Substitutions at a nanobody interface with ribosomal protein bL21

The target was bL21, a protein of the large subunit of the bacterial ribosome. The site lay mostly on its strands, where exposed valines sat among charged side chains.

Target sequence: MFAVIRTGGKQYRVAKDDVIVVEKLAGKEGSAVTFKDVVMSGDGSAVKVGKDLAGLTVTGKLVKTEKGDKVVVFKKRRRNTYRRRRGHRQEESHVQITAIGGQK

Starting nanobody sequence: QVQLVESGGGVVQPGRSLRLSCAASGFTSDDYLMGWYRQAPGKQRELVAYIYSSRREGRYADSVKGRFTISRDNSKNTMYLQMNSLKPEDTAVYYCARRDSDGVSNTYWGQGTQVTVSS

All structures and outcomes reported here were computed, and although plausible, none was checked by experiment. Residues were numbered sequentially along each chain, not by an antibody scheme. Each round altered the best nanobody so far, the incumbent, and was judged against it.

Round 1 made Gly103Pro and Asn106Glu in CDR3. Both original residues hydrogen-bonded to target Arg13, the glycine backbone to backbone. The modelled interface improved, and the variant became the incumbent. Pro103 kept the backbone bond and rested against target Tyr12, while Glu106 formed a salt bridge with Arg13. Either contact could have explained the gain.

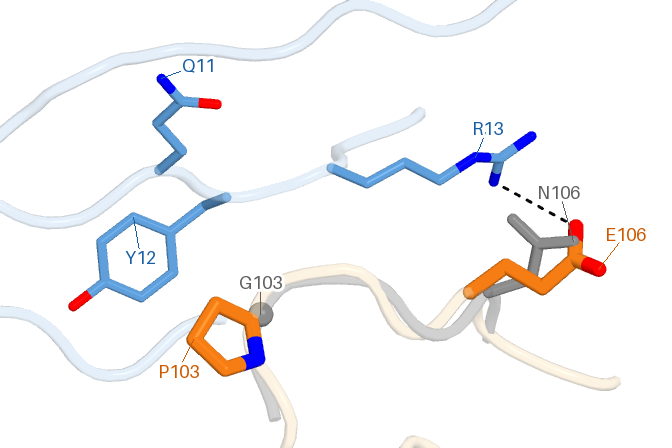
Gly103Pro and Asn106Glu beside target Gln11, Tyr12 and Arg13, with old side chains gray, new ones orange and target residues blue. The close-ups each come from a single predicted structure, whose polar contacts are dashed; the description keeps to bonds found in a majority of the models.

Round 2 combined Leu33Asp in CDR1 with Arg99Lys in CDR3. Leu33 had covered target Val19, and Arg99 had engaged target Asp18 and the Arg13 backbone. Predicted affinity fell sharply, and the nanobody could not be placed reliably. A carboxylate beside valine or the loss of arginine's branched hydrogen-bonding group may have been responsible.

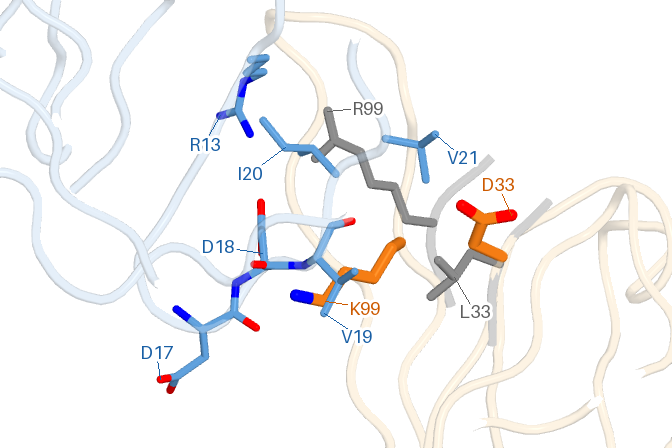
Leu33Asp and Arg99Lys, overlaid on the incumbent's pose, near target Arg13, Asp18 and Val19.

Round 3 tested Ser105Trp at a CDR3 position that only grazed target Arg13. The substitution was expected to hurt badly. No dependable binding mode emerged, possibly because the loop could not accommodate a bulky indole.

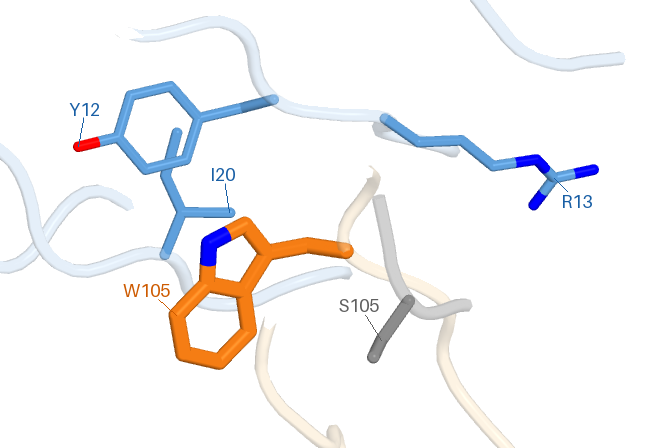
Ser105Trp, overlaid on the incumbent's pose, near target Tyr12, Arg13 and Ile20.

Round 4 tested Tyr52Ile in CDR2, where the tyrosine had leaned on target Val21. Predicted affinity rose greatly, and the substitution was carried forward. Ile52 lay against target His94 instead, and binder Arg99 gained contact with target Ile20. The smaller side chain may have let the nanobody settle more snugly across the site.

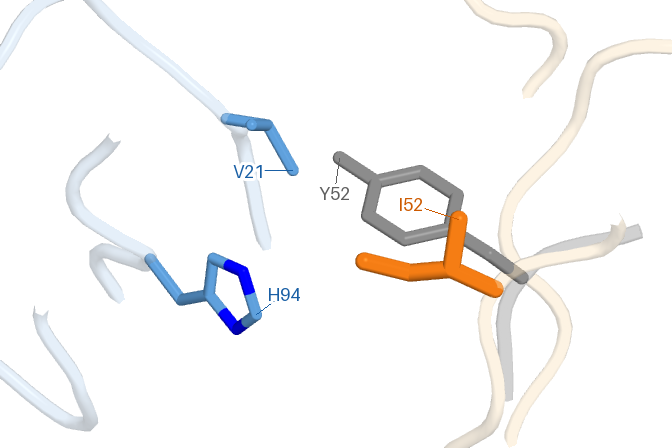
Tyr52Ile with target Val21 and His94.

Round 5 paired Tyr50Thr in CDR2 with Val104Gln in CDR3. Tyr50 had packed against target Val63 and His94 and hydrogen-bonded to the latter, whereas Val104 merely brushed target Gln11 and Arg13. The modelled interface deteriorated severely. Gln104 bonded to the Gln11 backbone, but Thr50 made no lasting contact, suggesting that threonine was too short to replace the ring.

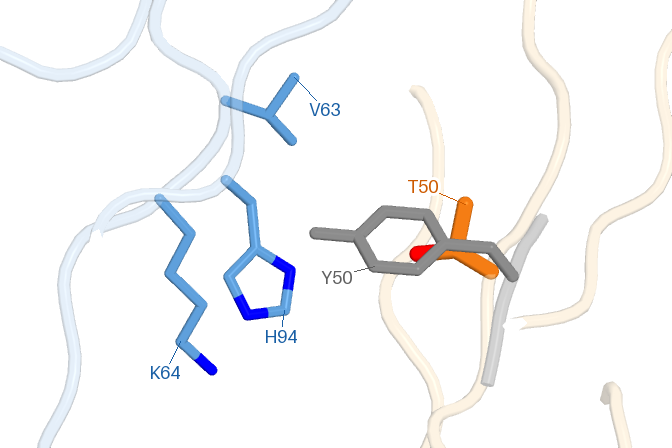
Tyr50Thr with target Val63, Lys64 and His94.

Round 6 made Tyr50Leu and Ser105Asp, replacing the ring on target Val63 and His94 and the serine near target Arg13. Predicted affinity fell steeply, leaving the pose uncertain. Leucine could not supply tyrosine's hydrogen bond, although the new aspartate might also have contributed.

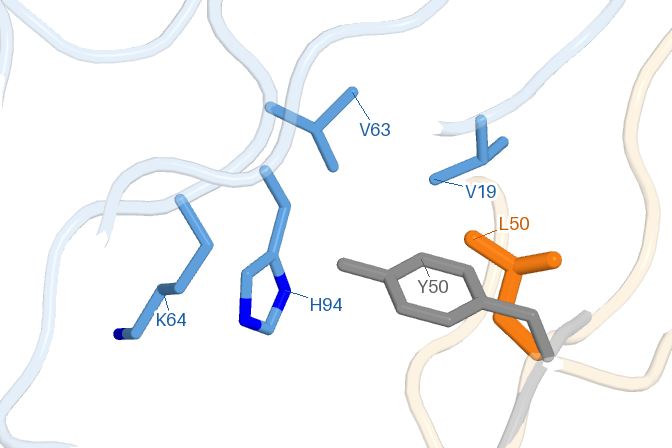
Tyr50Leu, overlaid on the incumbent's pose, near target Val19, Val63 and His94.

Round 7 introduced Arg99Val alone. On the target, the arginine had formed a salt bridge with Asp18, bonded to the Arg13 backbone and touched Ile20. The change was expected to hurt greatly, and it yielded no reliable complex. Valine presumably lacked both the reach and the charge for that role.

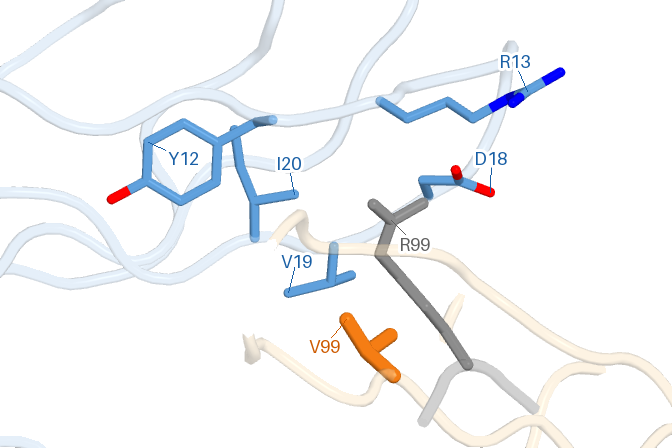
Arg99Val with target Arg13, Asp18 and Ile20.

Round 8 joined Tyr50His, at the contact with target Val63 and His94, to Glu106Leu, at the salt bridge with target Arg13. A large fall in predicted affinity followed. His50 still touched and hydrogen-bonded to His94 but missed Val63, and Leu106 lay along Arg13 without pairing with its charge. Either loss could have mattered.

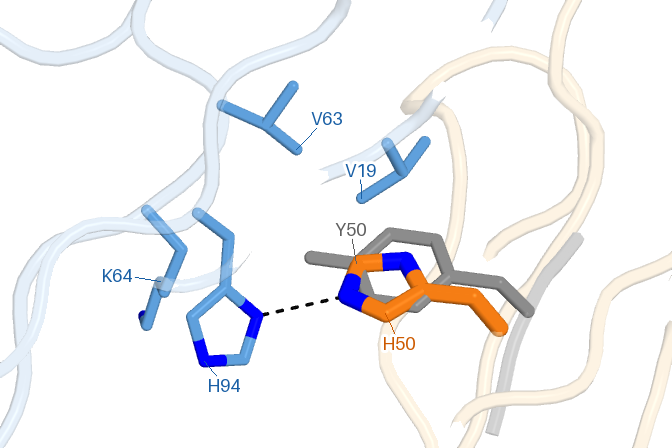
Tyr50His with target Val19, Val63 and His94.

Round 9 made the reversion Pro103Gly, removing the ring that rested on target Tyr12. The modelled interface was essentially unchanged in quality, and the incumbent kept its proline. Gly103 gave up Tyr12 but preserved the backbone bond to target Arg13. This implied that Asn106Glu had supplied most of the gain in round 1.

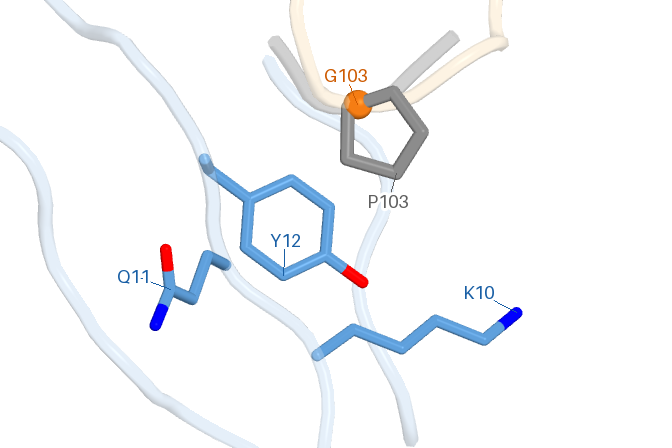
Pro103Gly with target Lys10, Gln11 and Tyr12.

Round 10 combined Tyr50Phe and Arg55Lys in CDR2. Tyr50 had hydrogen-bonded to target His94, and Arg55 had engaged target Glu66 and the Lys67 backbone. The modelled interface deteriorated markedly. Phe50 packed against target Val19, Val63 and His94 without the hydrogen bond, while Lys55 retained both of arginine's partners. The contacts pointed to the missing hydroxyl, but a cost from lysine could not be excluded.

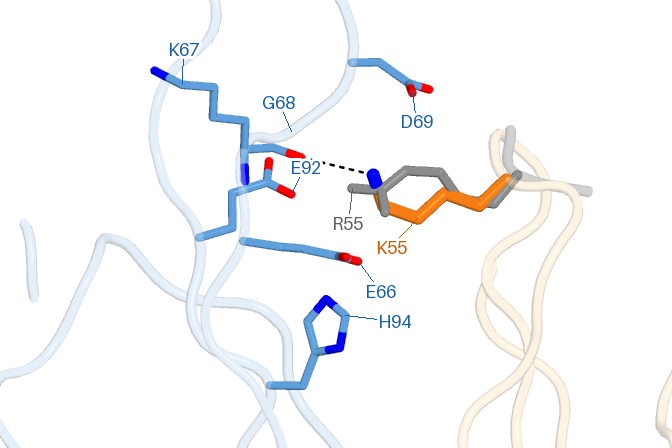
Arg55Lys with target Glu66, Lys67, Asp69 and Glu92.

Round 11 made Tyr50Asp and Val104Tyr, changing the residue on target Val63 and His94 and the one skimming target Gln11 and Arg13. Together they were expected to hurt severely. No trustworthy pose resulted, perhaps because a short, charged side chain suited the partly hydrophobic surface around Val63 poorly.

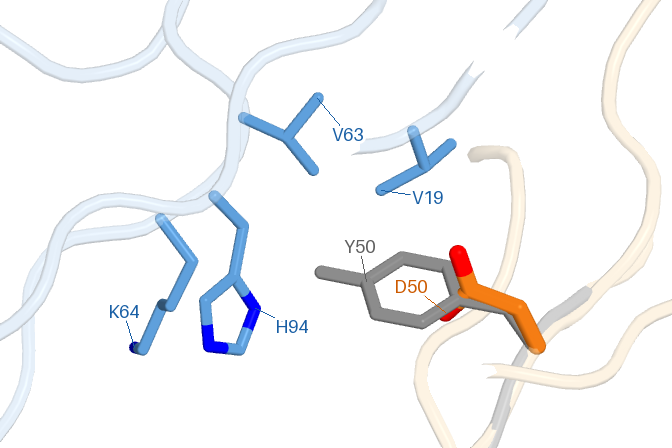
Tyr50Asp, overlaid on the incumbent's pose, near target Val19, Val63 and His94.

Round 12 coupled Val104Tyr, again near target Gln11, with Ser54Arg in CDR2, where serine had hydrogen-bonded to target Asp69. Predicted affinity held about level, and neither substitution was kept. Arg54 formed a salt bridge with Asp69, and Tyr104 touched target Val4 and bonded to Gln11. These contacts did not explain the lack of gain, but the apparent tolerance of Tyr104 implicated Tyr50Asp in round 11.

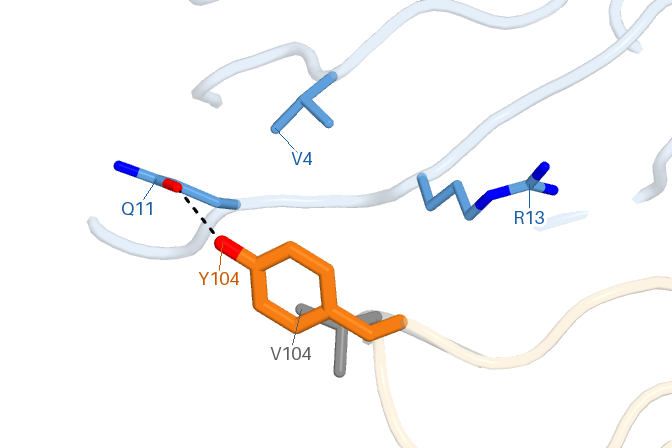
Val104Tyr with target Val4, Gln11 and Arg13.

Round 13 tested Arg55His with Thr107Tyr in CDR3. The arginine had held target Glu66 and the Lys67 backbone, and the threonine had hydrogen-bonded to target Asp18. Predicted affinity fell far below the incumbent's. His55 traded the Glu66 salt bridge for a hydrogen bond. Tyr107 lay on Asp18 and bonded to the target's Val19 backbone, while binder Arg99 lost target Ile20. Lost charge and crowding near Arg99 were both plausible causes.

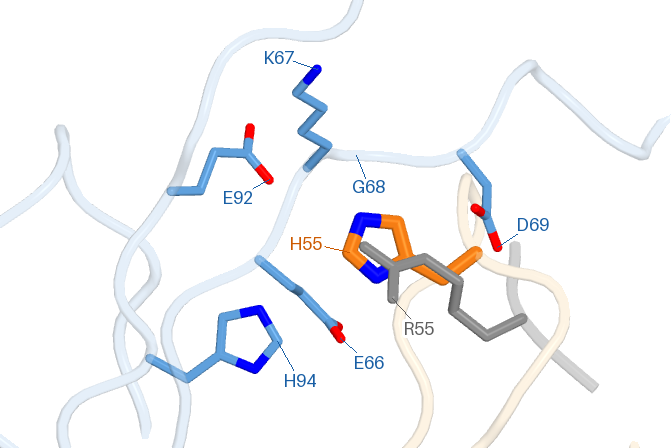
Arg55His with target Glu66, Lys67 and Asp69.

Round 14 tested Arg59His in CDR2 with Val104Leu. Arg59 had formed a salt bridge with target Glu66 but sat near the like charge of target Lys64, and Val104 had scarcely reached target Gln11 and Arg13. The modelled interface improved, and both substitutions entered the incumbent. His59 rested against Lys64, and Leu104 against target Gln11 and Tyr12. Relief of repulsion, fuller packing or both may have helped.

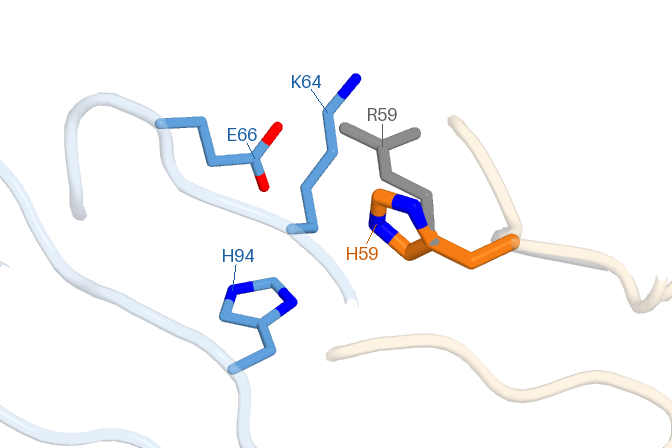
Arg59His with target Lys64, Glu66 and His94.

Round 15 made Arg55Tyr and Arg99Ile. Arg55 by then paired with target Glu66, Asp69 and Glu92, while Arg99 still held target Arg13, Asp18 and Ile20. The modelled interface deteriorated drastically, and the nanobody adopted a different pose. Tyr55 now bonded to the Arg13 backbone, and Ile99 met target Arg6, Gln11 and Val39. The two arginines had probably helped orient the binder on the acidic residues.

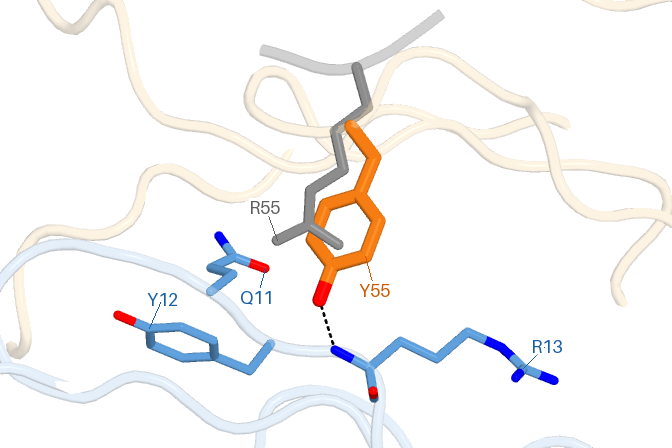
Arg55Tyr near target Gln11, Tyr12 and Arg13, with the incumbent overlaid on the variant's pose.

Round 16 combined Pro103Tyr and Leu104Gln. Both old residues had touched target Tyr12, and the leucine also covered target Gln11. Predicted affinity fell, so the incumbent stood. Tyr103 spread over target Lys10, Gln11 and Tyr12 and kept the backbone bond to Arg13, but Gln104 made only glancing contact. The larger ring may have failed to compensate for the lost leucine packing.

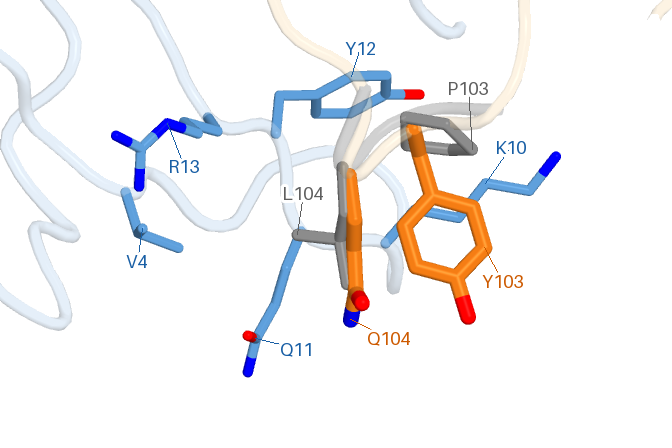
Pro103Tyr and Leu104Gln with target Lys10, Gln11, Tyr12 and Arg13.

The best design overall came from round 14 and carried Tyr52Ile, Arg59His, Gly103Pro, Val104Leu and Asn106Glu. Its predicted affinity was far above that of the start, and its interface was modelled with confidence.

Final nanobody sequence: QVQLVESGGGVVQPGRSLRLSCAASGFTSDDYLMGWYRQAPGKQRELVAYIISSRREGHYADSVKGRFTISRDNSKNTMYLQMNSLKPEDTAVYYCARRDSDPLSETYWGQGTQVTVSS

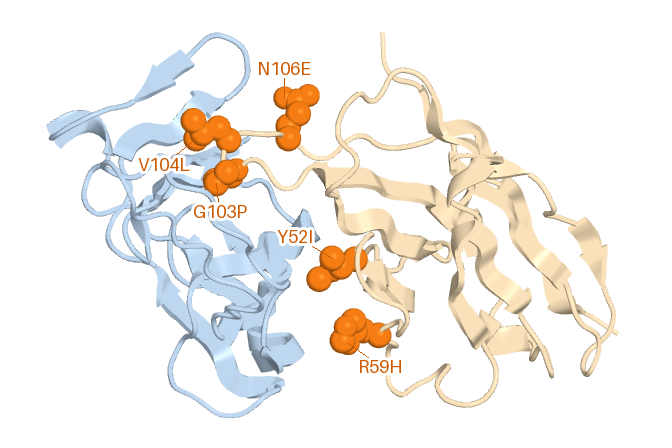
The final complex, with the target pale blue, the binder pale orange and side chains that differ from the start as orange spheres.

Overall, the predictions favored a binder that covered the target's valines and matched the surrounding charges. Binder Leu33, Leu47 and Tyr50 covered target Val19, with Tyr50 also reaching Val63 and hydrogen-bonding to His94. Binder Arg55 faced the target's acidic Glu66, Asp69 and Glu92, binder Arg99 and Thr107 held target Asp18, and binder Glu106 paired with target Arg13. Framework Tyr37, Arg45 and Trp109 surrounded target Asp17.

Among the binder's other positions, the predictions strongly preferred isoleucine to tyrosine at 52, although Ile52 had no steady contact in the final complex. They also favored histidine at 59 together with leucine at 104, and accepted proline or glycine at 103, which bonded through its backbone. They argued directly against valine at 99 and tryptophan at 105. Every variant that replaced Leu33, Tyr50, Arg55 or Thr107 also fared much worse, but each carried a second substitution, so the case for preserving those residues was less direct.